# Reviewing a minibinder for a BrnT family toxin

The target is a bacterial BrnT family toxin: MVRLVVRLTGFDWDQANWRKSELKHGVAAAEAEEALLKDPLCQIDPRHSDDEQRYVALGETSEGRRLFISFTVRRGRARVISARPMSRKERAIYDEAKKTP

The starting design is a 94-residue minibinder: SENLSPEEIERELERLVREFRRAVEAGDVRRIIRILERVYRLVKQGKAFEALKRAIREMIRILKARGWENGFRGFFMVKFLEELLEEVEAMERA

A model of the two together, with the target as the first chain:
Amino acid sequence: MVRLVVRLTGFDWDQANWRKSELKHGVAAAEAEEALLKDPLCQIDPRHSDDEQRYVALGETSEGRRLFISFTVRRGRARVISARPMSRKERAIYDEAKKTP
Amino acid sequence: SENLSPEEIERELERLVREFRRAVEAGDVRRIIRILERVYRLVKQGKAFEALKRAIREMIRILKARGWENGFRGFFMVKFLEELLEEVEAMERA
Repeated sequence: MVRLVVRLTGFDWDQANWRKSELKHGVAAAEAEEALLKDPLCQIDPRHSDDEQRYVALGETSEGRRLFISFTVRRGRARVISARPMSRKERAIYDEAKKTP
Repeated sequence: SENLSPEEIERELERLVREFRRAVEAGDVRRIIRILERVYRLVKQGKAFEALKRAIREMIRILKARGWENGFRGFFMVKFLEELLEEVEAMERA
């Protein structure tokens, strides 16, 4: 399987998104950043605009917190749409995929 | 911008389902994603709801019949289609 690799140069946070996942799901912006920078599993999300490619990712923080993250990329910068803990099925999928380098 | 008739959308969806089946059989992830992007744009036209629901349900069936929902790529493809089906149903009720 070819793993989609997204090379990020930064993150775009503004008033609309910087605390959204923290308030809704208890996931801090820094946690979402860590999960996206620490070898996540990414897939293109067919919901995209002409300007931005949209992705979904399964990743984990340095402390091992397993997150699902929806984000867009524009000119190498990620804009997090949503970040939340993985469901049980997502964790199973993530853990299985990480066994296969 | 697109302004397809409901009949044109239905015919395109039938073609897309056939292409989708072939792409899934071949494991052609890039082709699958392009087809899903096209379906999404057709949904956004806000018409041909029965044809959309039929096509989306069939795409879900195709993925599940081959066990794709248990792998990373297929899980999110099924999730996308299931959410899209809900969106079509909500638009139909509006």

All structures and binding effects here are inferred by computation; none has been observed experimentally.

The target site spans strand residues Leu41 to Ile44, Val56 to Leu58 and Phe68, a loop from Asp45 to His48, and a helix bearing Lys89, Glu90 and Ile93. The binder's helix 4 reaches all three regions, while its helix 2 lies along Ile44 and the loop.

## Round 1: F72A/M77I/F80Y

F72A/M77I/F80Y comes out far behind the starting design in the prediction. In helix 4, Phe72 had covered target Leu41, Cys42, Gln43, Leu58 and Ile93, Met77 grazed Gln43, and Phe80 lay against Pro46 and Arg47. The variant has no reliable binding pose. Losing the Phe72 ring is a plausible cause, though untested alone.

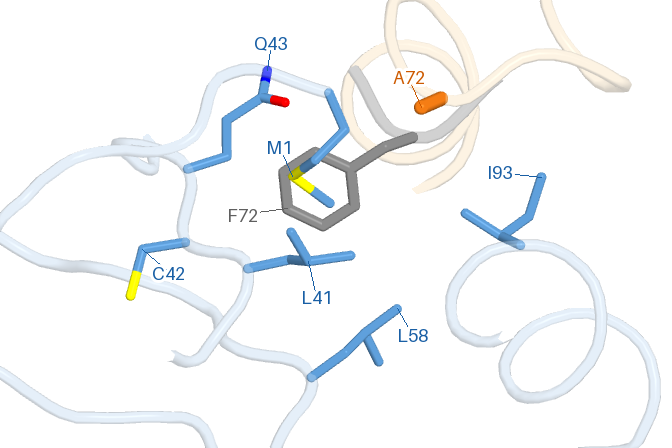
F72A near target Leu41, Cys42, Gln43, Leu58 and Ile93, with the old side chain gray, the new one orange and target residues blue. The close-ups each come from a single predicted structure, whose polar contacts are dashed; the discussion ignores those that don't recur across predictions.

## Round 2: Y40S/R73V/F76M

Y40S/R73V/F76M falls far behind in the prediction. Previously, binder Tyr40 met target Arg47, Arg73 made a backbone hydrogen bond with Gln43, and Phe76 rested on Val56, Leu58 and Phe68. Two aromatic rings go at once, and no dependable pose remains to show which change matters.

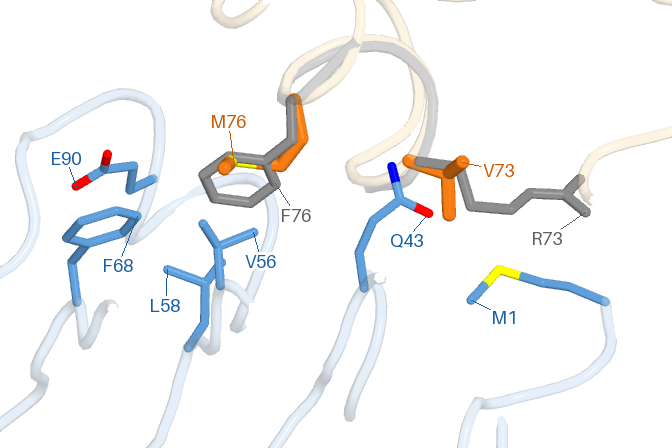
F76M and R73V, laid onto the earlier pose, near target Gln43, Val56, Leu58 and Phe68.

## Round 3: Y40A

With Y40A alone, the design comes out behind in the prediction. Alanine at this helix 2 position cannot reach target Arg47, and binder Glu37 also loses its hydrogen bond to His48. The ring probably provides a useful flat surface for the arginine.

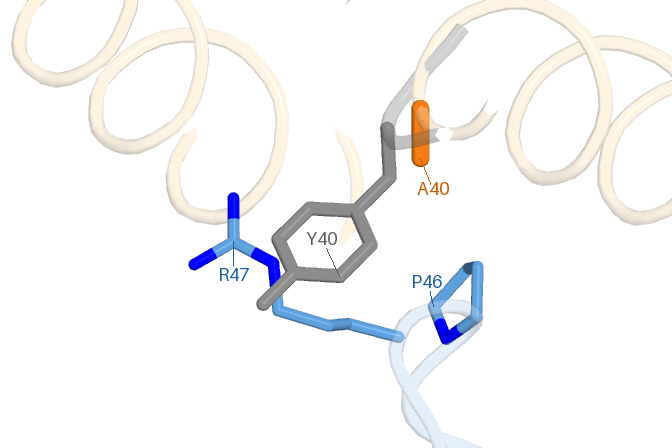
Y40A near target Pro46 and Arg47.

## Round 4: F75Y

F75Y comes out ahead in the prediction and becomes the running best. The helix 4 ring stays against target Lys89, Glu90 and Ile93, and its new hydroxyl allows a hydrogen bond to Glu90. Tyrosine seems to suit this partly charged surface by adding a polar contact without sacrificing packing.

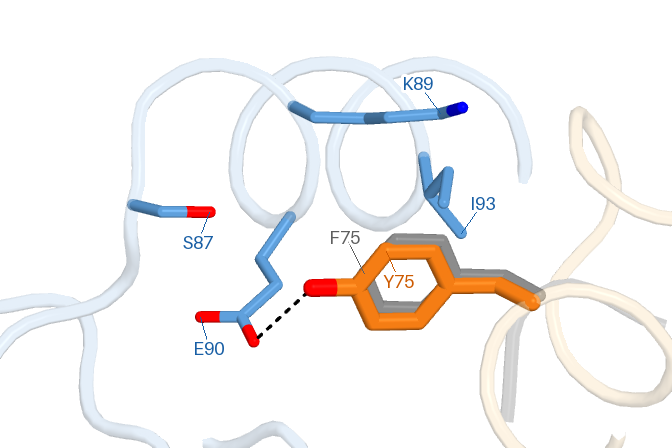
F75Y near target Lys89, Glu90 and Ile93.

## Round 5: E37D/N70T/F72M

The prediction puts E37D/N70T/F72M far behind the running best. Binder Glu37 had contacted target Pro46 and hydrogen-bonded to His48, loop residue Asn70 brushed Lys89 and Ile93, and Phe72 covered the strands. The variant's placement is uncertain. Methionine may be a poor substitute for the ring, but the changes cannot be separated.

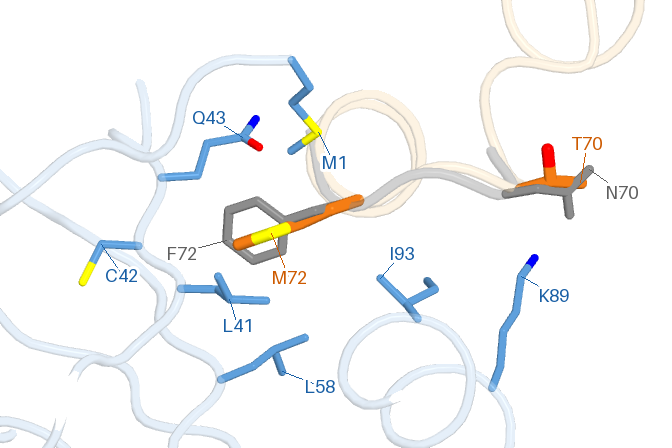
F72M and N70T near target Leu41, Gln43, Leu58, Lys89 and Ile93.

## Round 6: I33F/E69D/Y75A

I33F/E69D/Y75A also lands far behind in the prediction. Binder Ile33 had only lightly touched target Ile44, as had Glu69 with Lys89 and Ile93. Tyr75 supplied both packing and the Glu90 hydrogen bond, making its removal the leading suspect, though no trustworthy pose emerges to check this.

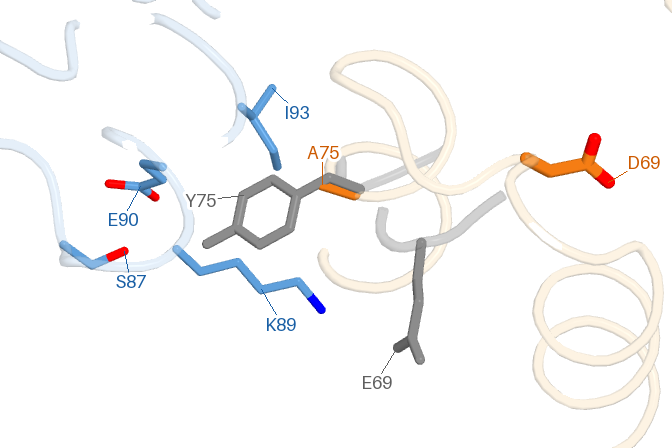
Y75A and E69D, laid onto the earlier pose, near target Lys89, Glu90 and Ile93.

## Round 7: Y40L/F80Y/E83R

Y40L/F80Y/E83R comes out far behind in the prediction, without a convincing pose. All three original binder residues contacted target Arg47, Glu83 through a salt bridge. Putting a positive charge there while altering both rings may spoil the arginine's surroundings.

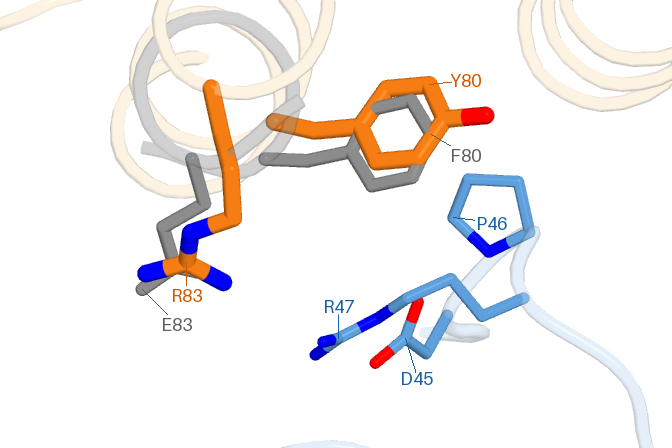
F80Y and E83R near target Asp45, Pro46 and Arg47.

## Round 8: R73A

R73A moves ahead in the prediction and is carried forward. Binder Arg73 had hydrogen-bonded to target Gln43 and the Met1 backbone; alanine merely grazes Gln43. Nearby, binder Phe72 trades Ile93 for Val56 and Ala57, while Phe76 trades Leu58 and Phe68 for Asp45. Removing the long side chain may let helix 4 settle better onto the strands, outweighing the lost bonds.

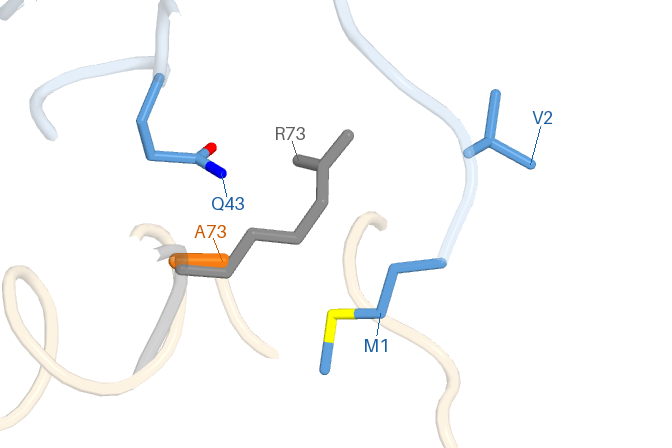
R73A near target Met1, Val2 and Gln43.

## Round 9: F76M

On its own, F76M comes out behind in the prediction. Binder Phe76 lay against target Asp45 and Val56, whereas methionine meets Gln43, Val56 and Phe68. Contact persists, so the rigid ring presumably fits this space better than a flexible chain.

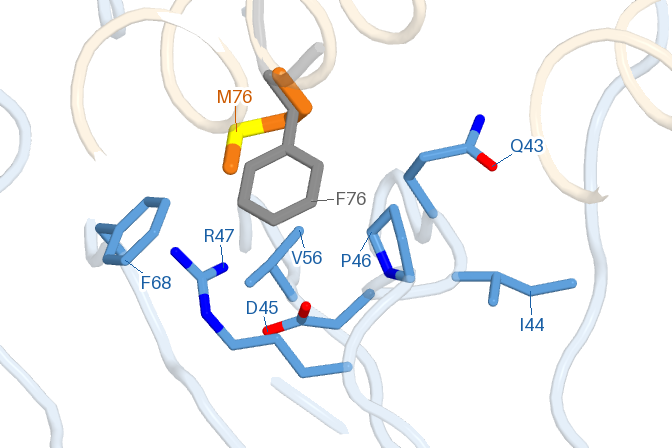
F76M near target Gln43, Asp45, Val56 and Phe68.

## Round 10: G71N

G71N finishes about level in the prediction and is not kept. Glycine and asparagine both just skim target Ile93 from the binder loop, so the added amide appears to offer little.

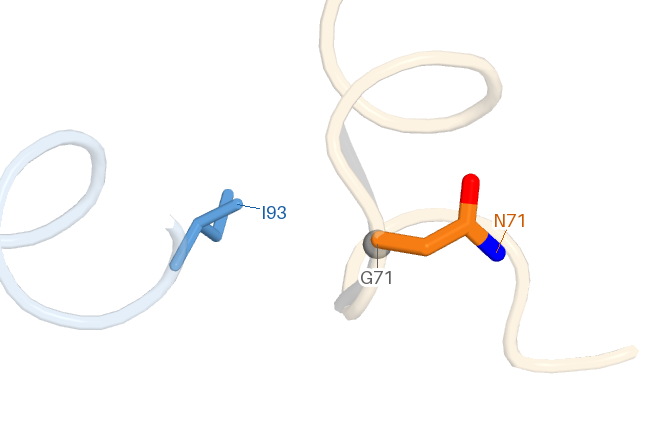
G71N near target Ile93.

## Round 11: F72Y

F72Y drops behind in the prediction. Binder Tyr72 hydrogen-bonds to the backbone of target Leu41, Cys42 and Gln43 and reaches Ile93, but leaves Val56, Ala57 and Leu58. Binder Phe76 shifts from Asp45 to Leu58 and Phe68, and Lys79 also meets Phe68. The hydroxyl seems to draw the ring away from a hydrophobic seat worth more than the new bonds.

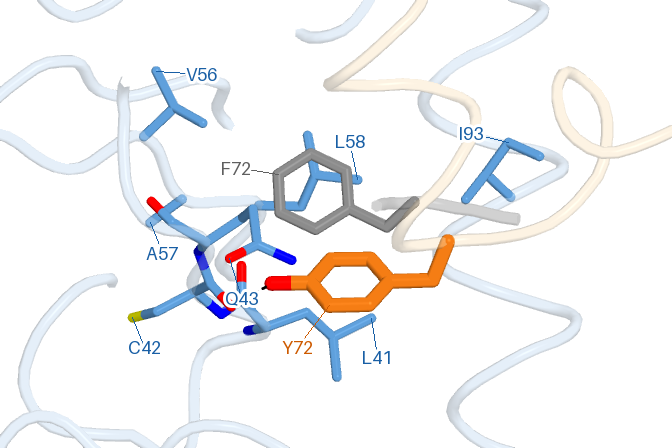
F72Y near target Leu41 to Gln43, Val56 to Leu58 and Ile93.

## Round 12: V29E/E37Q/K79L

V29E/E37Q/K79L comes out ahead in the prediction, giving a new running best. In helix 2, Glu29 remains peripheral, brushing target Met1 as well as Gln43, while Gln37 keeps Pro46 but loses His48. In helix 4, Lys79 had sat near the like-charged target Arg84; leucine instead meets Phe68, which binder Phe76 also regains. Exchanging repulsion for hydrophobic contact could explain the gain, but K79L is not tested separately.

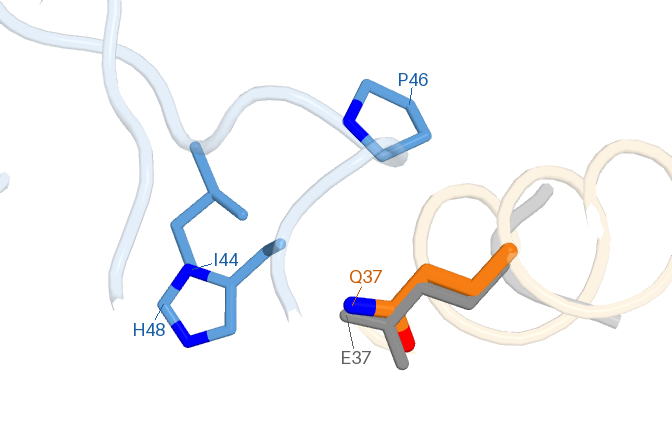
E37Q near target Ile44, Pro46 and His48.

## Round 13: R57E

R57E leaves the prediction essentially unchanged and is set aside. Neither side chain at this helix 3 position holds a contact with the target, which probably explains why reversing the charge matters so little.

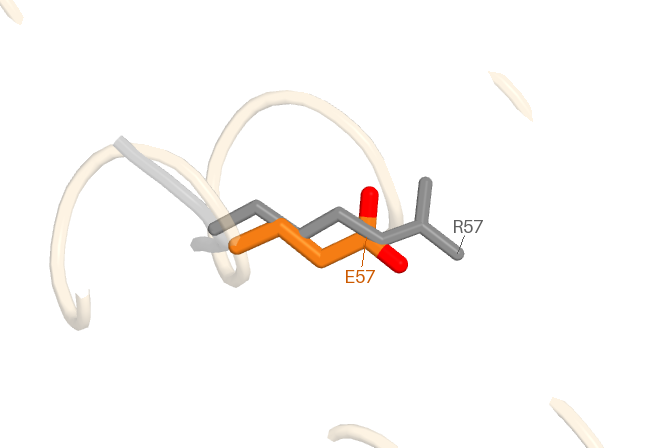
R57E, with no target residue close enough to draw.

## Round 14: E83D

E83D roughly ties in the prediction, so the running best stands. The shorter acid in helix 4 loses the salt bridge to target Arg47 and retains only a glancing contact. That bridge appears dispensable, at least while a negative charge stays nearby.

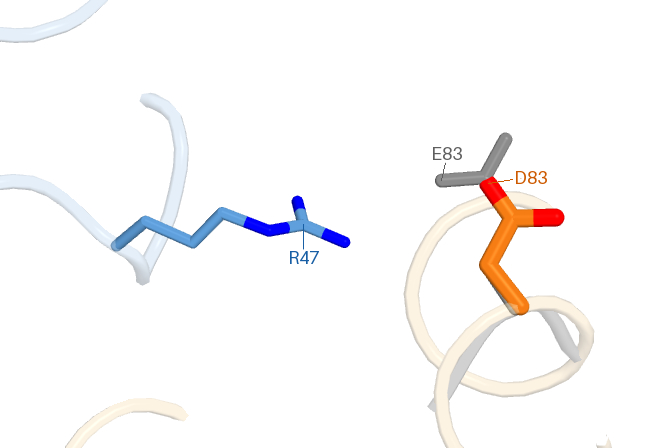
E83D near target Arg47.

## Round 15: I33A

The prediction places I33A behind the running best. Shortening this helix 2 side chain removes its contact with target Ile44, and the salt bridge from binder Glu69 to target Lys89 also disappears. Some bulk here may help steady the whole pose.

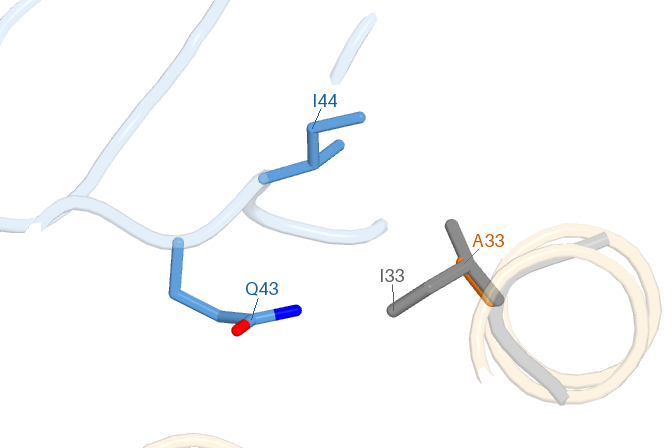
I33A near target Gln43 and Ile44.

## Round 16: I33N

I33N comes out about even in the prediction and is not adopted. Binder Asn33 also loses target Ile44, only skimming Gln43, so that lost contact alone cannot explain the alanine result. Size may count for more than hydrophobicity here, though the contacts do not settle it.

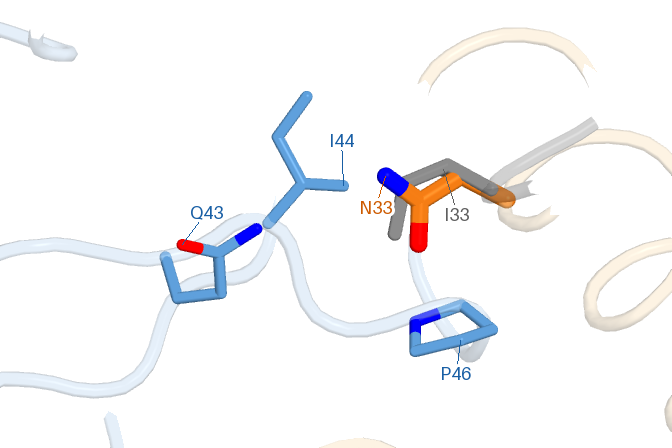
I33N near target Gln43, Ile44 and Pro46.

## Round 17: Y40W

Y40W holds level in the prediction and is not carried forward. Like binder Tyr40, tryptophan lies against target Arg47. Together with Y40A, this suggests that an aromatic face is useful but a larger one adds nothing.

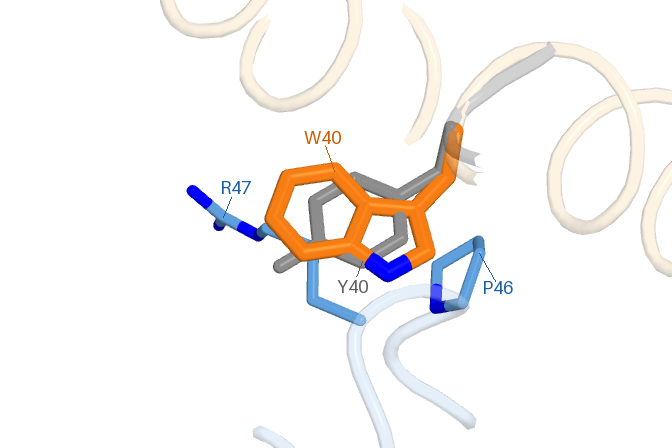
Y40W near target Pro46 and Arg47.

## The resulting design

The overall best is the round 12 design, carrying V29E/E37Q/R73A/F75Y/K79L: SENLSPEEIERELERLVREFRRAVEAGDERRIIRILQRVYRLVKQGKAFEALKRAIREMIRILKARGWENGFAGYFMVLFLEELLEEVEAMERA

It comes out far ahead of the start in the prediction, with a confidently modelled interface.

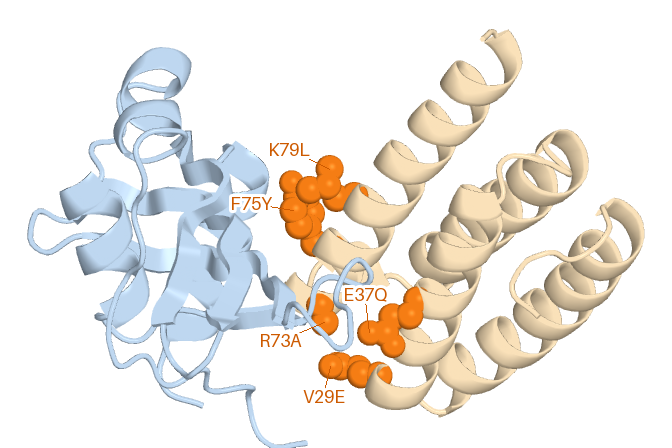
The final complex, with the target pale blue, the binder pale orange and side chains that differ from the start as orange spheres.

## What this target wants

The predictions favor an aromatic face on binder helix 4: Phe72 on the strands around target Leu41 and Leu58, Phe76 against Val56 and Phe68, and Tyr75 hydrogen-bonding to Glu90. They also favor alanine over arginine at binder position 73. Leu79 against target Phe68 belongs to a favored combination, though its own contribution is unknown.

At the target loop, the predictions favor tyrosine or tryptophan at binder position 40 against Arg47, and isoleucine or asparagine over alanine at 33. Binder Leu36, Gln37 and Phe80 cover target Pro46, but their individual value is untested. Either acid serves at binder position 83.

The predictions argue against tyrosine at binder position 72, methionine at 76 and alanine at 33 or 40. Extra hydrogen bonds appear to help only when the packing around them survives.